# Fitting a helical minibinder to the strand face of a YtkA-like domain

This site on a YtkA-like domain-containing protein from Planococcaceae posed a mixed chemical problem. Its strands displayed valine, methionine and histidine among several glutamates, and a neighbouring loop added arginine, asparagine and serine. A binder had to cover nonpolar surface without stripping water from polar groups and leaving them unpaired.

Target sequence: MKKFAWLGIPLLLLAACGSEEAESSGTGPQVEEVKVAFNTETQAEPAEEVVLSVTITQGDEAVEDADEVVYEVWQSGDRNNSEMIPAEHTENGVYEAQINFEEEGLYYMQAHTTARSLHVMPKQELTVGDPDPASIISDDSDDAQGMDKMEDHSEH

Starting binder, 86 residues: SEVIRALEKLLRRFDDPQYSLDYLFFKAKLLAYMLMKEFERRGIDRRVIEELKEIFKYAINNEGRLSREELREIARKILEIARANQ

Backbone model:
Amino acid sequence: MKKFAWLGIPLLLLAACGSEEAESSGTGPQVEEVKVAFNTETQAEPAEEVVLSVTITQGDEAVEDADEVVYEVWQSGDRNNSEMIPAEHTENGVYEAQINFEEEGLYYMQAHTTARSLHVMPKQELTVGDPDPASIISDDSDDAQGMDKMEDHSEH
Amino acid sequence: SEVIRALEKLLRRFDDPQYSLDYLFFKAKLLAYMLMKEFERRGIDRRVIEELKEIFKYAINNEGRLSREELREIARKILEIARANQ
């Protein structure tokens, strides 16, 4: 065994919420997660071309042979009218597509990735322009549709 | 047609445990989307396109809650619609 210390600990990578250390897990070979990370900005202007971009890795390896990457893009509250846009591999595990947004608003993008027999589909917001915050509808396609109707029953 | 062949292939994958429910769901959604766009381009009867749209909406609204068999039936329905309007 020549070098083993750089293998990341998958759980520590999951701590992207609070810890960024990549270190050897000290275990032997194991099935590593496929990670899909957005490179796309979270702010754009109307009529601006936006490059939808993710980097796909497994352990320390760039995944350059994903079977399929498709971006699903919708305006908040309107997922039933989403667009599905296939991506192309450019280099180093980066998969890109382009889209224009003519209307200001809050949008979501979800990168449906099939690679290494796994399906991974992270979601990211994109704010286009400067929409009125009071006019933004939450993405109810995840369907907490009763959540804004949840009332304190002690008050009848 | 290419979408019909893809749907037939997808239906066979429901019997293969290597394909996850998340994958099958995504493929069904993608193929329904492609079929809707094809039907719109061809000027197929609006009622047929609306039926596909309701299936697409149902799938989205129930993402993560459908069983493998429920999803298979959705994929069968999509294929049925595709074949009837070939």
């Amino acid at each position: 065994m020549k070098k083993f210390a750089w293998l990341g600990i998958p759980l520590l990578l999951l701590a992207a919420c609070g810890s960024e250390e990549a270190e050897s897990s000290g275990t032997g070979p194991q099935v590593e997660e496929v990670k899909v990370a957005f490179n796309t900005e979270t702010q754009a202007e109307p009529a601006e071309e936006v490059v939808l971009s993710v980097t796909i890795t497994q352990g320390d390896e760039a995944v350059e042979d994903a079977d399929e990457v498709v971006y699903e893009v919708w305006q908040s509250g309107d997922r039933n009218n989403s667009e599905m846009i296939p991506a192309e591999h450019t280099e180093n595990g980066v998969y890109e597509a382009q889209i224009n947004f003519e209307e200001e608003g809050l949008y979501y993008m979800q990168a449906h990735t099939t690679a290494r027999s796994l399906h991974v589909m992270p979601k990211q917001e994109l704010t286009v322009g400067d929409p009125d915050p009071a006019s933004i509808i939450s993405d109810d396609s995840d369907d907490a549709q009763g959540m804004d109707k949840m009332e304190d029953h002690s008050e009848h | 047609s290419e979408v019909i062949r893809a749907l037939e292939k997808l239906l066979r994958r429901f019997d293969d445990p290597q394909y996850s429910l998340d994958y099958l769901f995504f493929k069904a959604k993608l193929l329904a989307y492609m079929l809707m766009k094809e039907f719109e381009r061809r000027g197929i009867d609006r009622r047929v396109i609306e039926e596909l749209k309701e299936i697409f909406k149902y799938a989205i609204n129930n993402e993560g809650r459908l069983s493998r068999e429920e999803l298979r039936e959705i994929a069968r329905k999509i294929l049925e619609i595709a074949r009837a309007n070939q």

All structures and binding changes here came from a model that judged predicted interfaces, and none was measured.

At the start, the binder's helix 2 lay across the target's strands, while helix 3 and the following loop met target R79 and N80. Each mutant was built on, and compared with, the best design up to that point, called the reference. Substituted positions always belong to the binder.

## F to K at position 56

F56, in helix 3, only grazed target N80 and S82. Relative to the starting design, lysine made the predicted interaction much stronger, and this mutant became the reference.

K56 brushed the same residues just as lightly, although the binder settled differently. A flexible, charged side chain plausibly suited this polar loop better than a phenyl ring, but the contacts did not explain so large a gain.

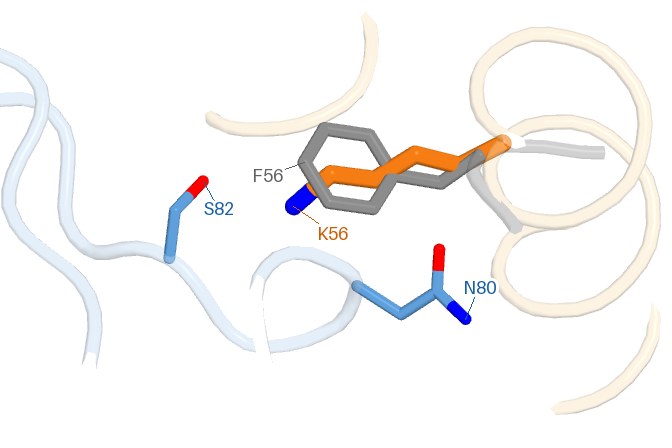
F to K at position 56 beside target N80 and S82, with the old binder laid onto the new pose, the old side chain gray, the new one orange and target residues blue. The close-ups each come from a single predicted structure, whose polar contacts are dashed; some don't hold up in repeat predictions, and the text doesn't count them.

## K to Q at position 27, Y to E at 33, E to N at 50

K27 formed a salt bridge with target E68. Y33 lay against target E83 and M84 and hydrogen-bonded to E83, while E50 had no lasting partner. Assessed against the target, this mutant showed a large loss in predicted affinity and was dropped.

The model could no longer place the binder reliably. Removing a positive charge and adding a negative one opposite acidic strands was a likely cause, though the substitutions were not separated here.

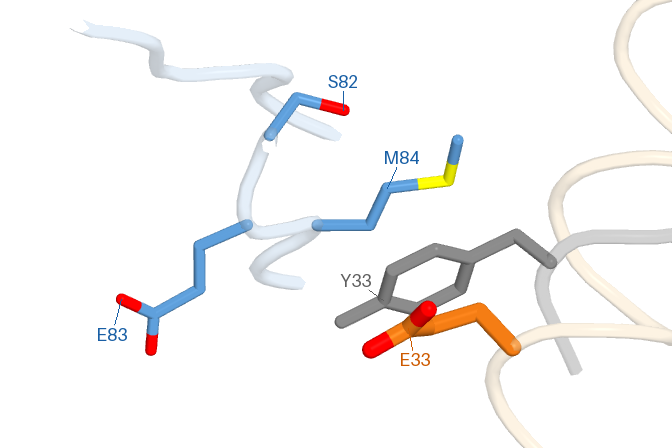
Y to E at position 33, with target S82, E83 and M84.

## K to M at position 29

K29 paired with target E72 and leaned on target M84. Under this substitution, the computed affinity did not move appreciably, and the reference kept lysine.

M29 only skimmed M84, the binder shifted, and its F26 lost contact with target E68 and M84. The salt bridge was apparently worth little overall, perhaps because desolvating the charges offset their attraction.

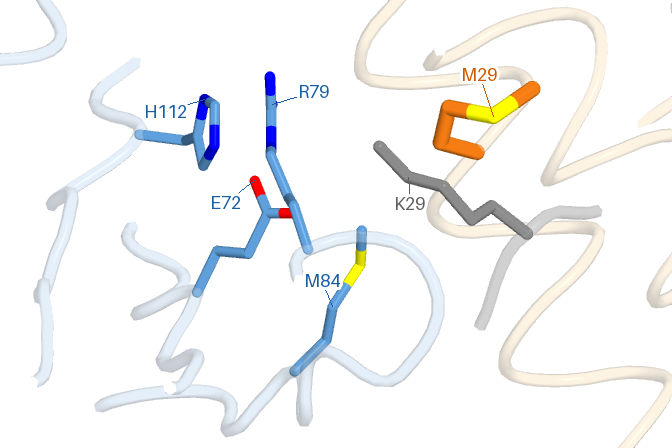
K to M at position 29, with target E72, R79, M84 and H112.

## M to R at position 34, A to L at 59, N to E at 61

Neither M34 nor A59 engaged the target consistently, and N61 just reached target N80. With these substitutions, the binder was predicted to grip the target better. All three joined K56 in the new reference.

R34 formed a salt bridge with target E68, while L59 stayed off the interface and E61 remained marginal. In the adjusted pose, binder Y33 hydrogen-bonded to the backbone of target M84, and binder K56 to the backbone of target N80 and S82. The new ion pair and hydrogen bonds offered a reasonable explanation, but no single substitution could take the credit.

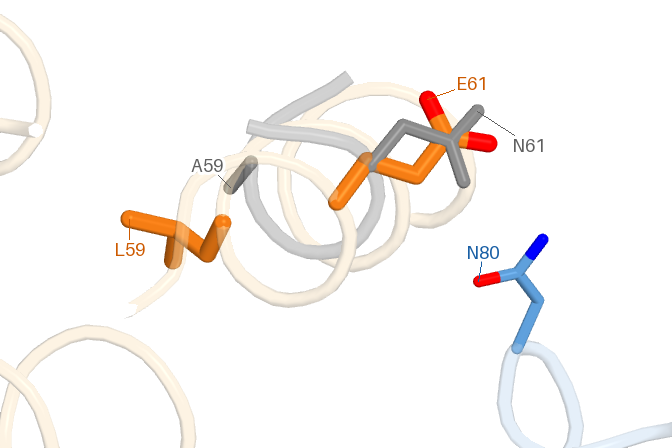
N to E at position 61 and A to L at position 59, with target N80.

## K to L at position 57

K57 rested against target N80. With leucine there, the direction of predicted binding was sharply downward, and the reference stood.

L57 still rested against N80, so the contacts did not account for the loss. One possibility was that a branched hydrocarbon made a poor neighbour for a loop rich in hydrogen-bonding groups.

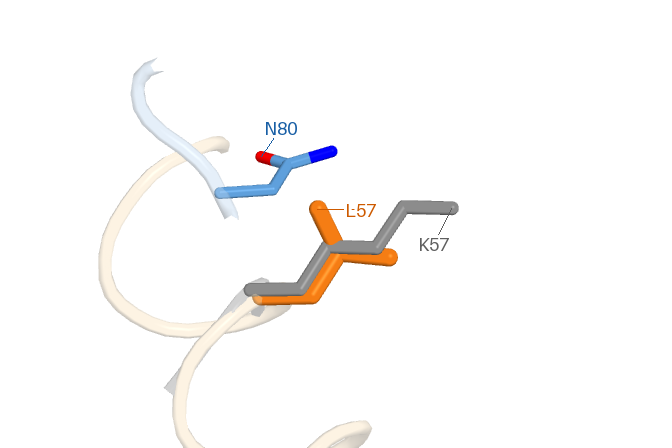
K to L at position 57, next to target N80.

## F to H at position 26

F26 sat among target E68, V70, M84, H112 and H119. Relative to the reference, histidine made the modelled interaction much weaker and was not kept.

No dependable binding geometry emerged. Histidine retained a flat ring, but a smaller and more polar one, which probably covered the valine and methionine surface poorly.

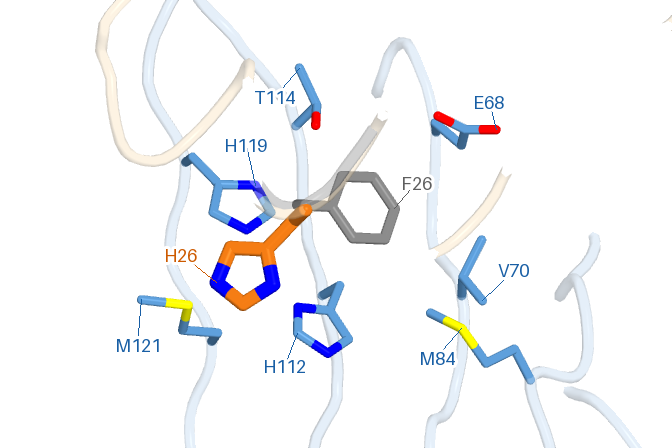
F to H at position 26, laid onto the earlier pose, with target residues including V70, M84, H112 and H119.

## F to M at position 26, L to I at 30, R to E at 34

F26 spanned the central patch, L30 touched target V70 and M84, and R34 paired with target E68. Evaluated against the target, the mutant suffered a large loss in computed affinity and was set aside.

M26 reached only target H112 and H119, whereas I30 kept leucine's partners. E34 made no lasting contact, and binder Y33 lost its hydrogen bond to the target backbone. Reduced coverage and charge reversal near E68 could each have contributed.

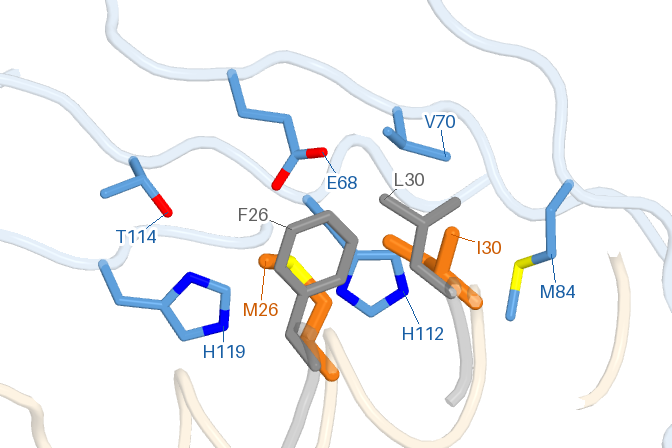
F to M at position 26 and L to I at position 30, with target residues including V70, M84, H112 and H119.

## R to K at position 65, K to I at 77, A to R at 84

R65 lay in a binder loop, and K77 and A84 in helix 4, all without persistent target contacts. Under these substitutions, predicted affinity stayed about level, and none was retained.

The replacements found no partners either, which probably explained why even altered charges mattered so little.

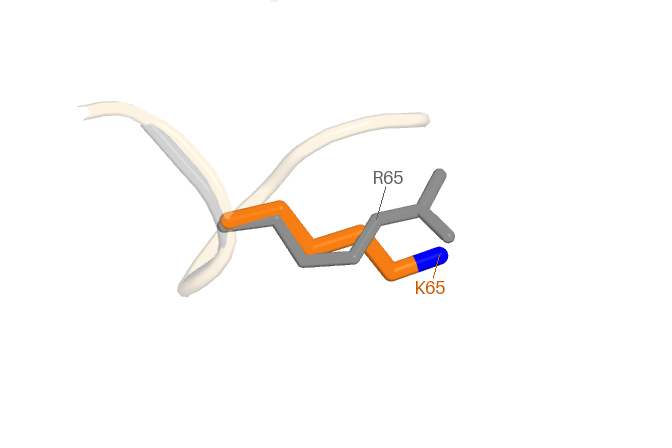
R to K at position 65, with the old binder laid onto the new pose and no target residue near enough to draw.

## R to K at position 65

Here R65, which had no regular partner on the target, was changed alone. With lysine, the binder was expected to grip the target about the same, so the reference kept arginine.

K65 also stayed clear of the interface, consistent with a charge-preserving swap having little effect there.

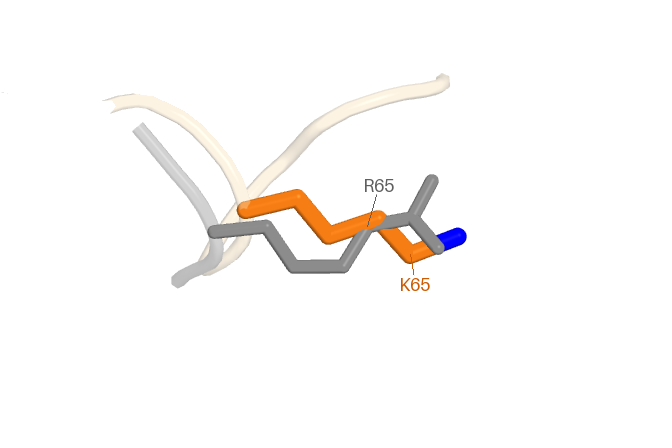
R to K at position 65, with no target residue close enough to show.

## Y to T at position 23, K to S at 56, E to D at 63

Y23 contacted target T114. K56 hydrogen-bonded to the backbone of target N80 and S82 and to the S82 side chain, and E63 formed a salt bridge with target R79. Predicted binding went steeply downward, and the mutant was discarded.

The binder moved, T23 only brushed target T114 and H119, and S56 and D63 lost their partners. All three side chains had become shorter, suggesting a problem of reach, although their separate costs remained unknown.

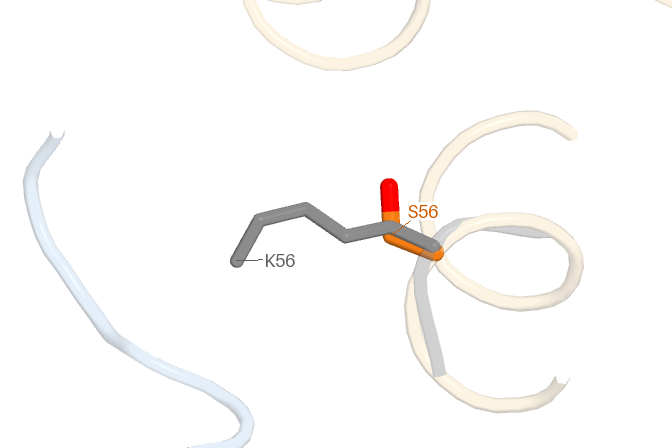
K to S at position 56, with the old binder laid onto the new pose and no target residue within drawing range.

## Y to E at position 33

Y33 covered target E83 and M84 and hydrogen-bonded to the M84 backbone. Compared with the reference, glutamate made the predicted interaction far weaker, so tyrosine stayed.

The model found no trustworthy placement, this time with the substitution isolated. Glutamate likely failed in two ways, by removing the ring that covered M84 and by bringing a negative charge close to target E83.

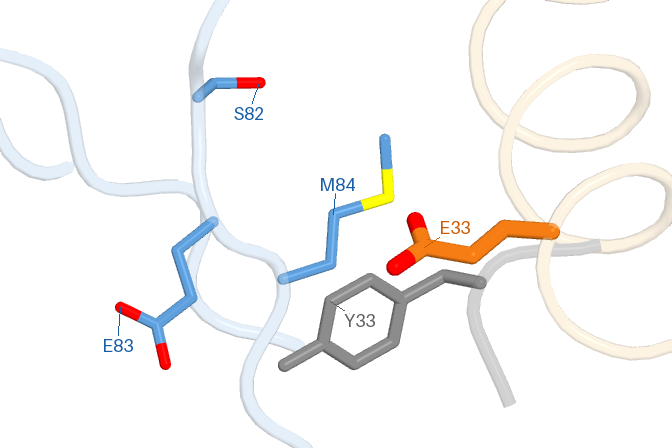
Y to E at position 33, beside target S82, E83 and M84.

## K to M at position 29, R to E at 76, A to R at 84

K29 bridged to target E72 and touched target M84, but also lay near the positive charge of target R79. Binder R76 and A84 were off the interface. Against the target, this mutant showed essentially no change in computed affinity and was not carried forward.

M29 kept the M84 contact, and the helix 4 replacements remained uninvolved. Relief from R79 repulsion may have balanced the lost salt bridge.

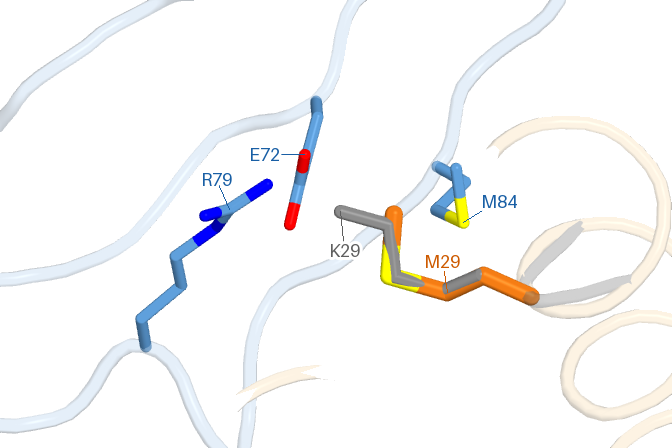
K to M at position 29 near target E72, R79 and M84, with the old binder laid onto the new pose.

## K to H at position 57

The lysine at 57 had target N80 as its only partner. Under histidine, the modelled affinity hardly moved, and the reference was unchanged.

The binder repositioned, with H57 keeping the N80 contact and adding a hydrogen bond to its backbone. Set beside the leucine result, this suggested that polarity mattered more here than a full positive charge.

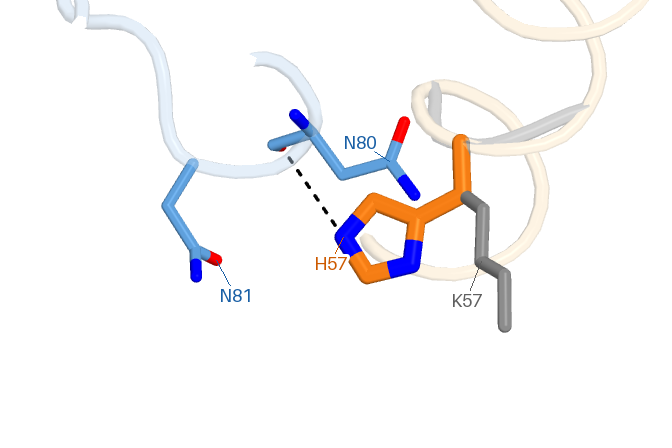
K to H at position 57 near target N80 and N81, with the old binder laid onto the new pose.

## F to D at position 26, Y to K at 33, R to L at 34

F26 covered the central patch, Y33 lay along target E83 and M84, and R34 bridged to target E68. With all three replaced, the binder was predicted to grip far worse, and the mutant was rejected.

Its position on the target became uncertain. Two aromatic rings and a salt-bridging arginine had gone together, and aspartate was probably costly to bury near target V70 and E68, but the blame could not be apportioned.

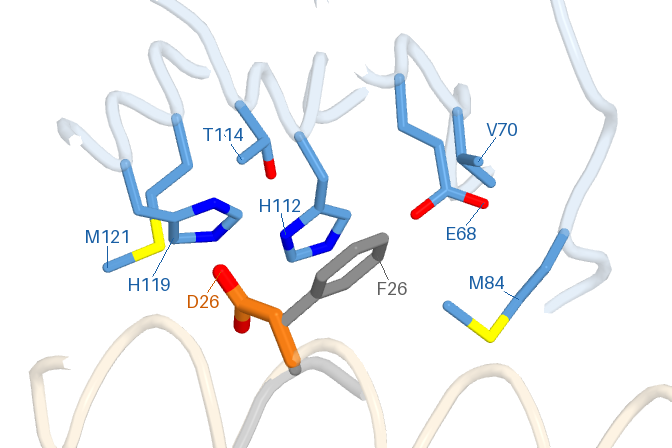
F to D at position 26, laid onto the earlier pose, with target residues including E68, V70, M84 and H112.

## D to N at position 22

D22 made only glancing contact with target H119 and M121. With asparagine, predicted binding went neither up nor down to any clear degree, and aspartate remained.

N22 sat more fully against M121. Neither that contact nor removing the charge seemed to matter much at this edge of the site.

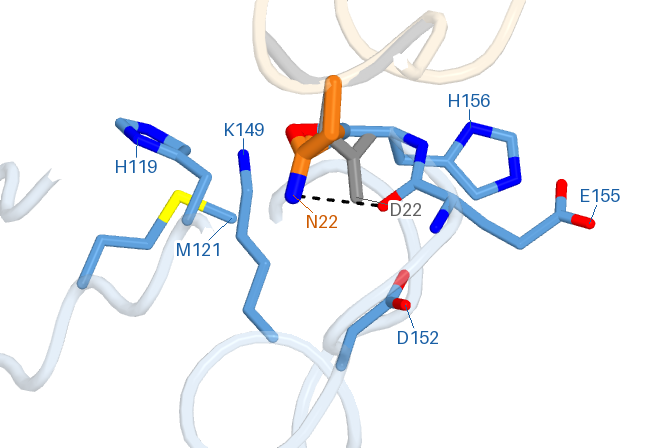
D to N at position 22, with the old binder laid onto the new pose and target residues including H119 and M121.

## K to F at position 29

K29 lay among target E72, R79 and M84, pairing with the glutamate. Relative to the reference, phenylalanine made the computed interaction weaker and was not adopted.

F29 pressed against E72 and M84, the binder shifted, and its K56 lost its hydrogen bonds to target S82. Since methionine had given up the same salt bridge without a clear penalty, the rigid bulk of the ring was the likelier problem.

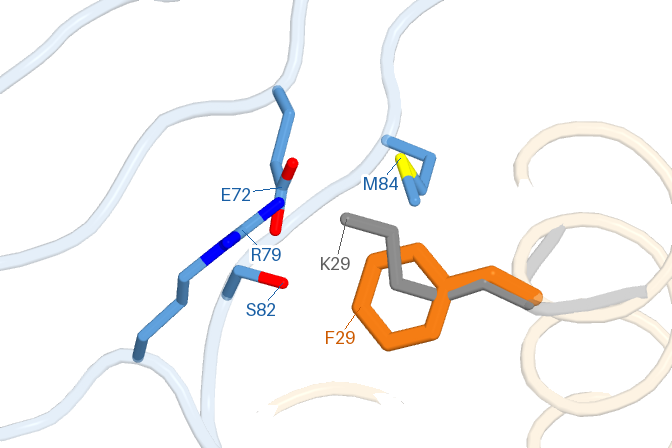
K to F at position 29 near target E72, R79, S82 and M84, with the old binder laid onto the new pose.

## D to Q at position 22

D22 lay just within reach of target H119 and M121. Judged against the target, the glutamine mutant gave no real change in predicted affinity, so the reference held.

The longer Q22 made fuller contact with both residues. As with asparagine, extra contact at the rim apparently added little.

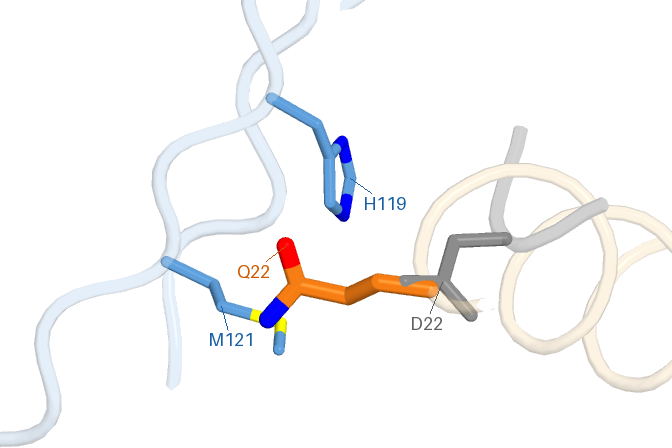
D to Q at position 22, with target H119 and M121.

## D to I at position 22, Y to T at 23, Y to V at 33

D22 skimmed target H119 and M121, Y23 met target T114, and Y33 covered target E83 and M84 while bonding to the M84 backbone. Under these substitutions, predicted affinity moved far downward, and the mutant was dropped.

The model could not settle on a bound arrangement. Losing Y33 was a plausible cause, since valine offered neither its ring nor its hydroxyl, but the other substitutions may have contributed.

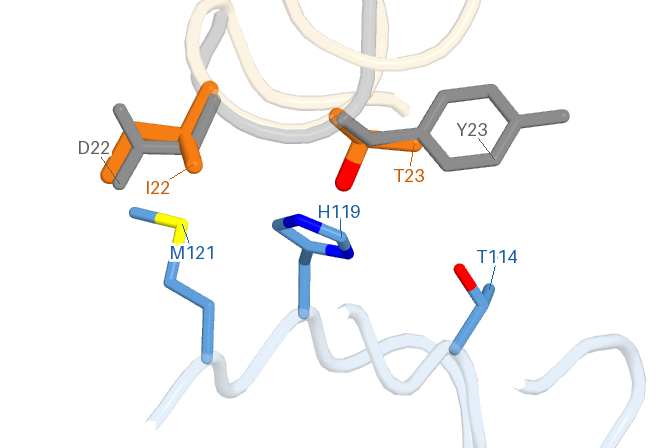
D to I at position 22 and Y to T at position 23, laid onto the earlier pose, with target T114, H119 and M121.

## The final design and what this target wanted

The best design overall carried F to K at position 56, M to R at 34, A to L at 59 and N to E at 61. It was predicted to bind far better than the start, and its interface was modelled with confidence.

Final sequence: SEVIRALEKLLRRFDDPQYSLDYLFFKAKLLAYRLMKEFERRGIDRRVIEELKEIKKYLIENEGRLSREELREIARKILEIARANQ

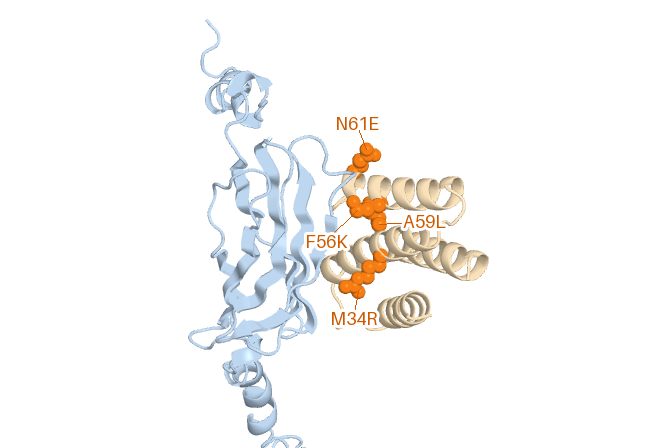
The whole final complex, with the target pale blue, the binder pale orange and side chains that differ from the start as orange spheres.

The predictions favored two aromatic anchors on binder helix 2: F26 over target V70, M84, H112 and H119, and Y33 along target E83 and M84. Binder L30 added nonpolar contact between them, while K27 and R34 supplied positive charge for target E68. At the target loop, they favored a long hydrogen-bond donor, lysine, at position 56 and a polar residue, lysine or histidine, at 57. Binder Y23, I60 and E63 completed the interface, the last pairing with target R79, but like positions 27, 30 and 34 they were never changed alone.

The predictions argued against replacing either anchor, facing the target's glutamates with acids, putting leucine at 57 or crowding position 29 with a ring. Methionine at 29, amides at 22 and the substitutions at 65 and in helix 4 were tolerated, but brought no predicted gain.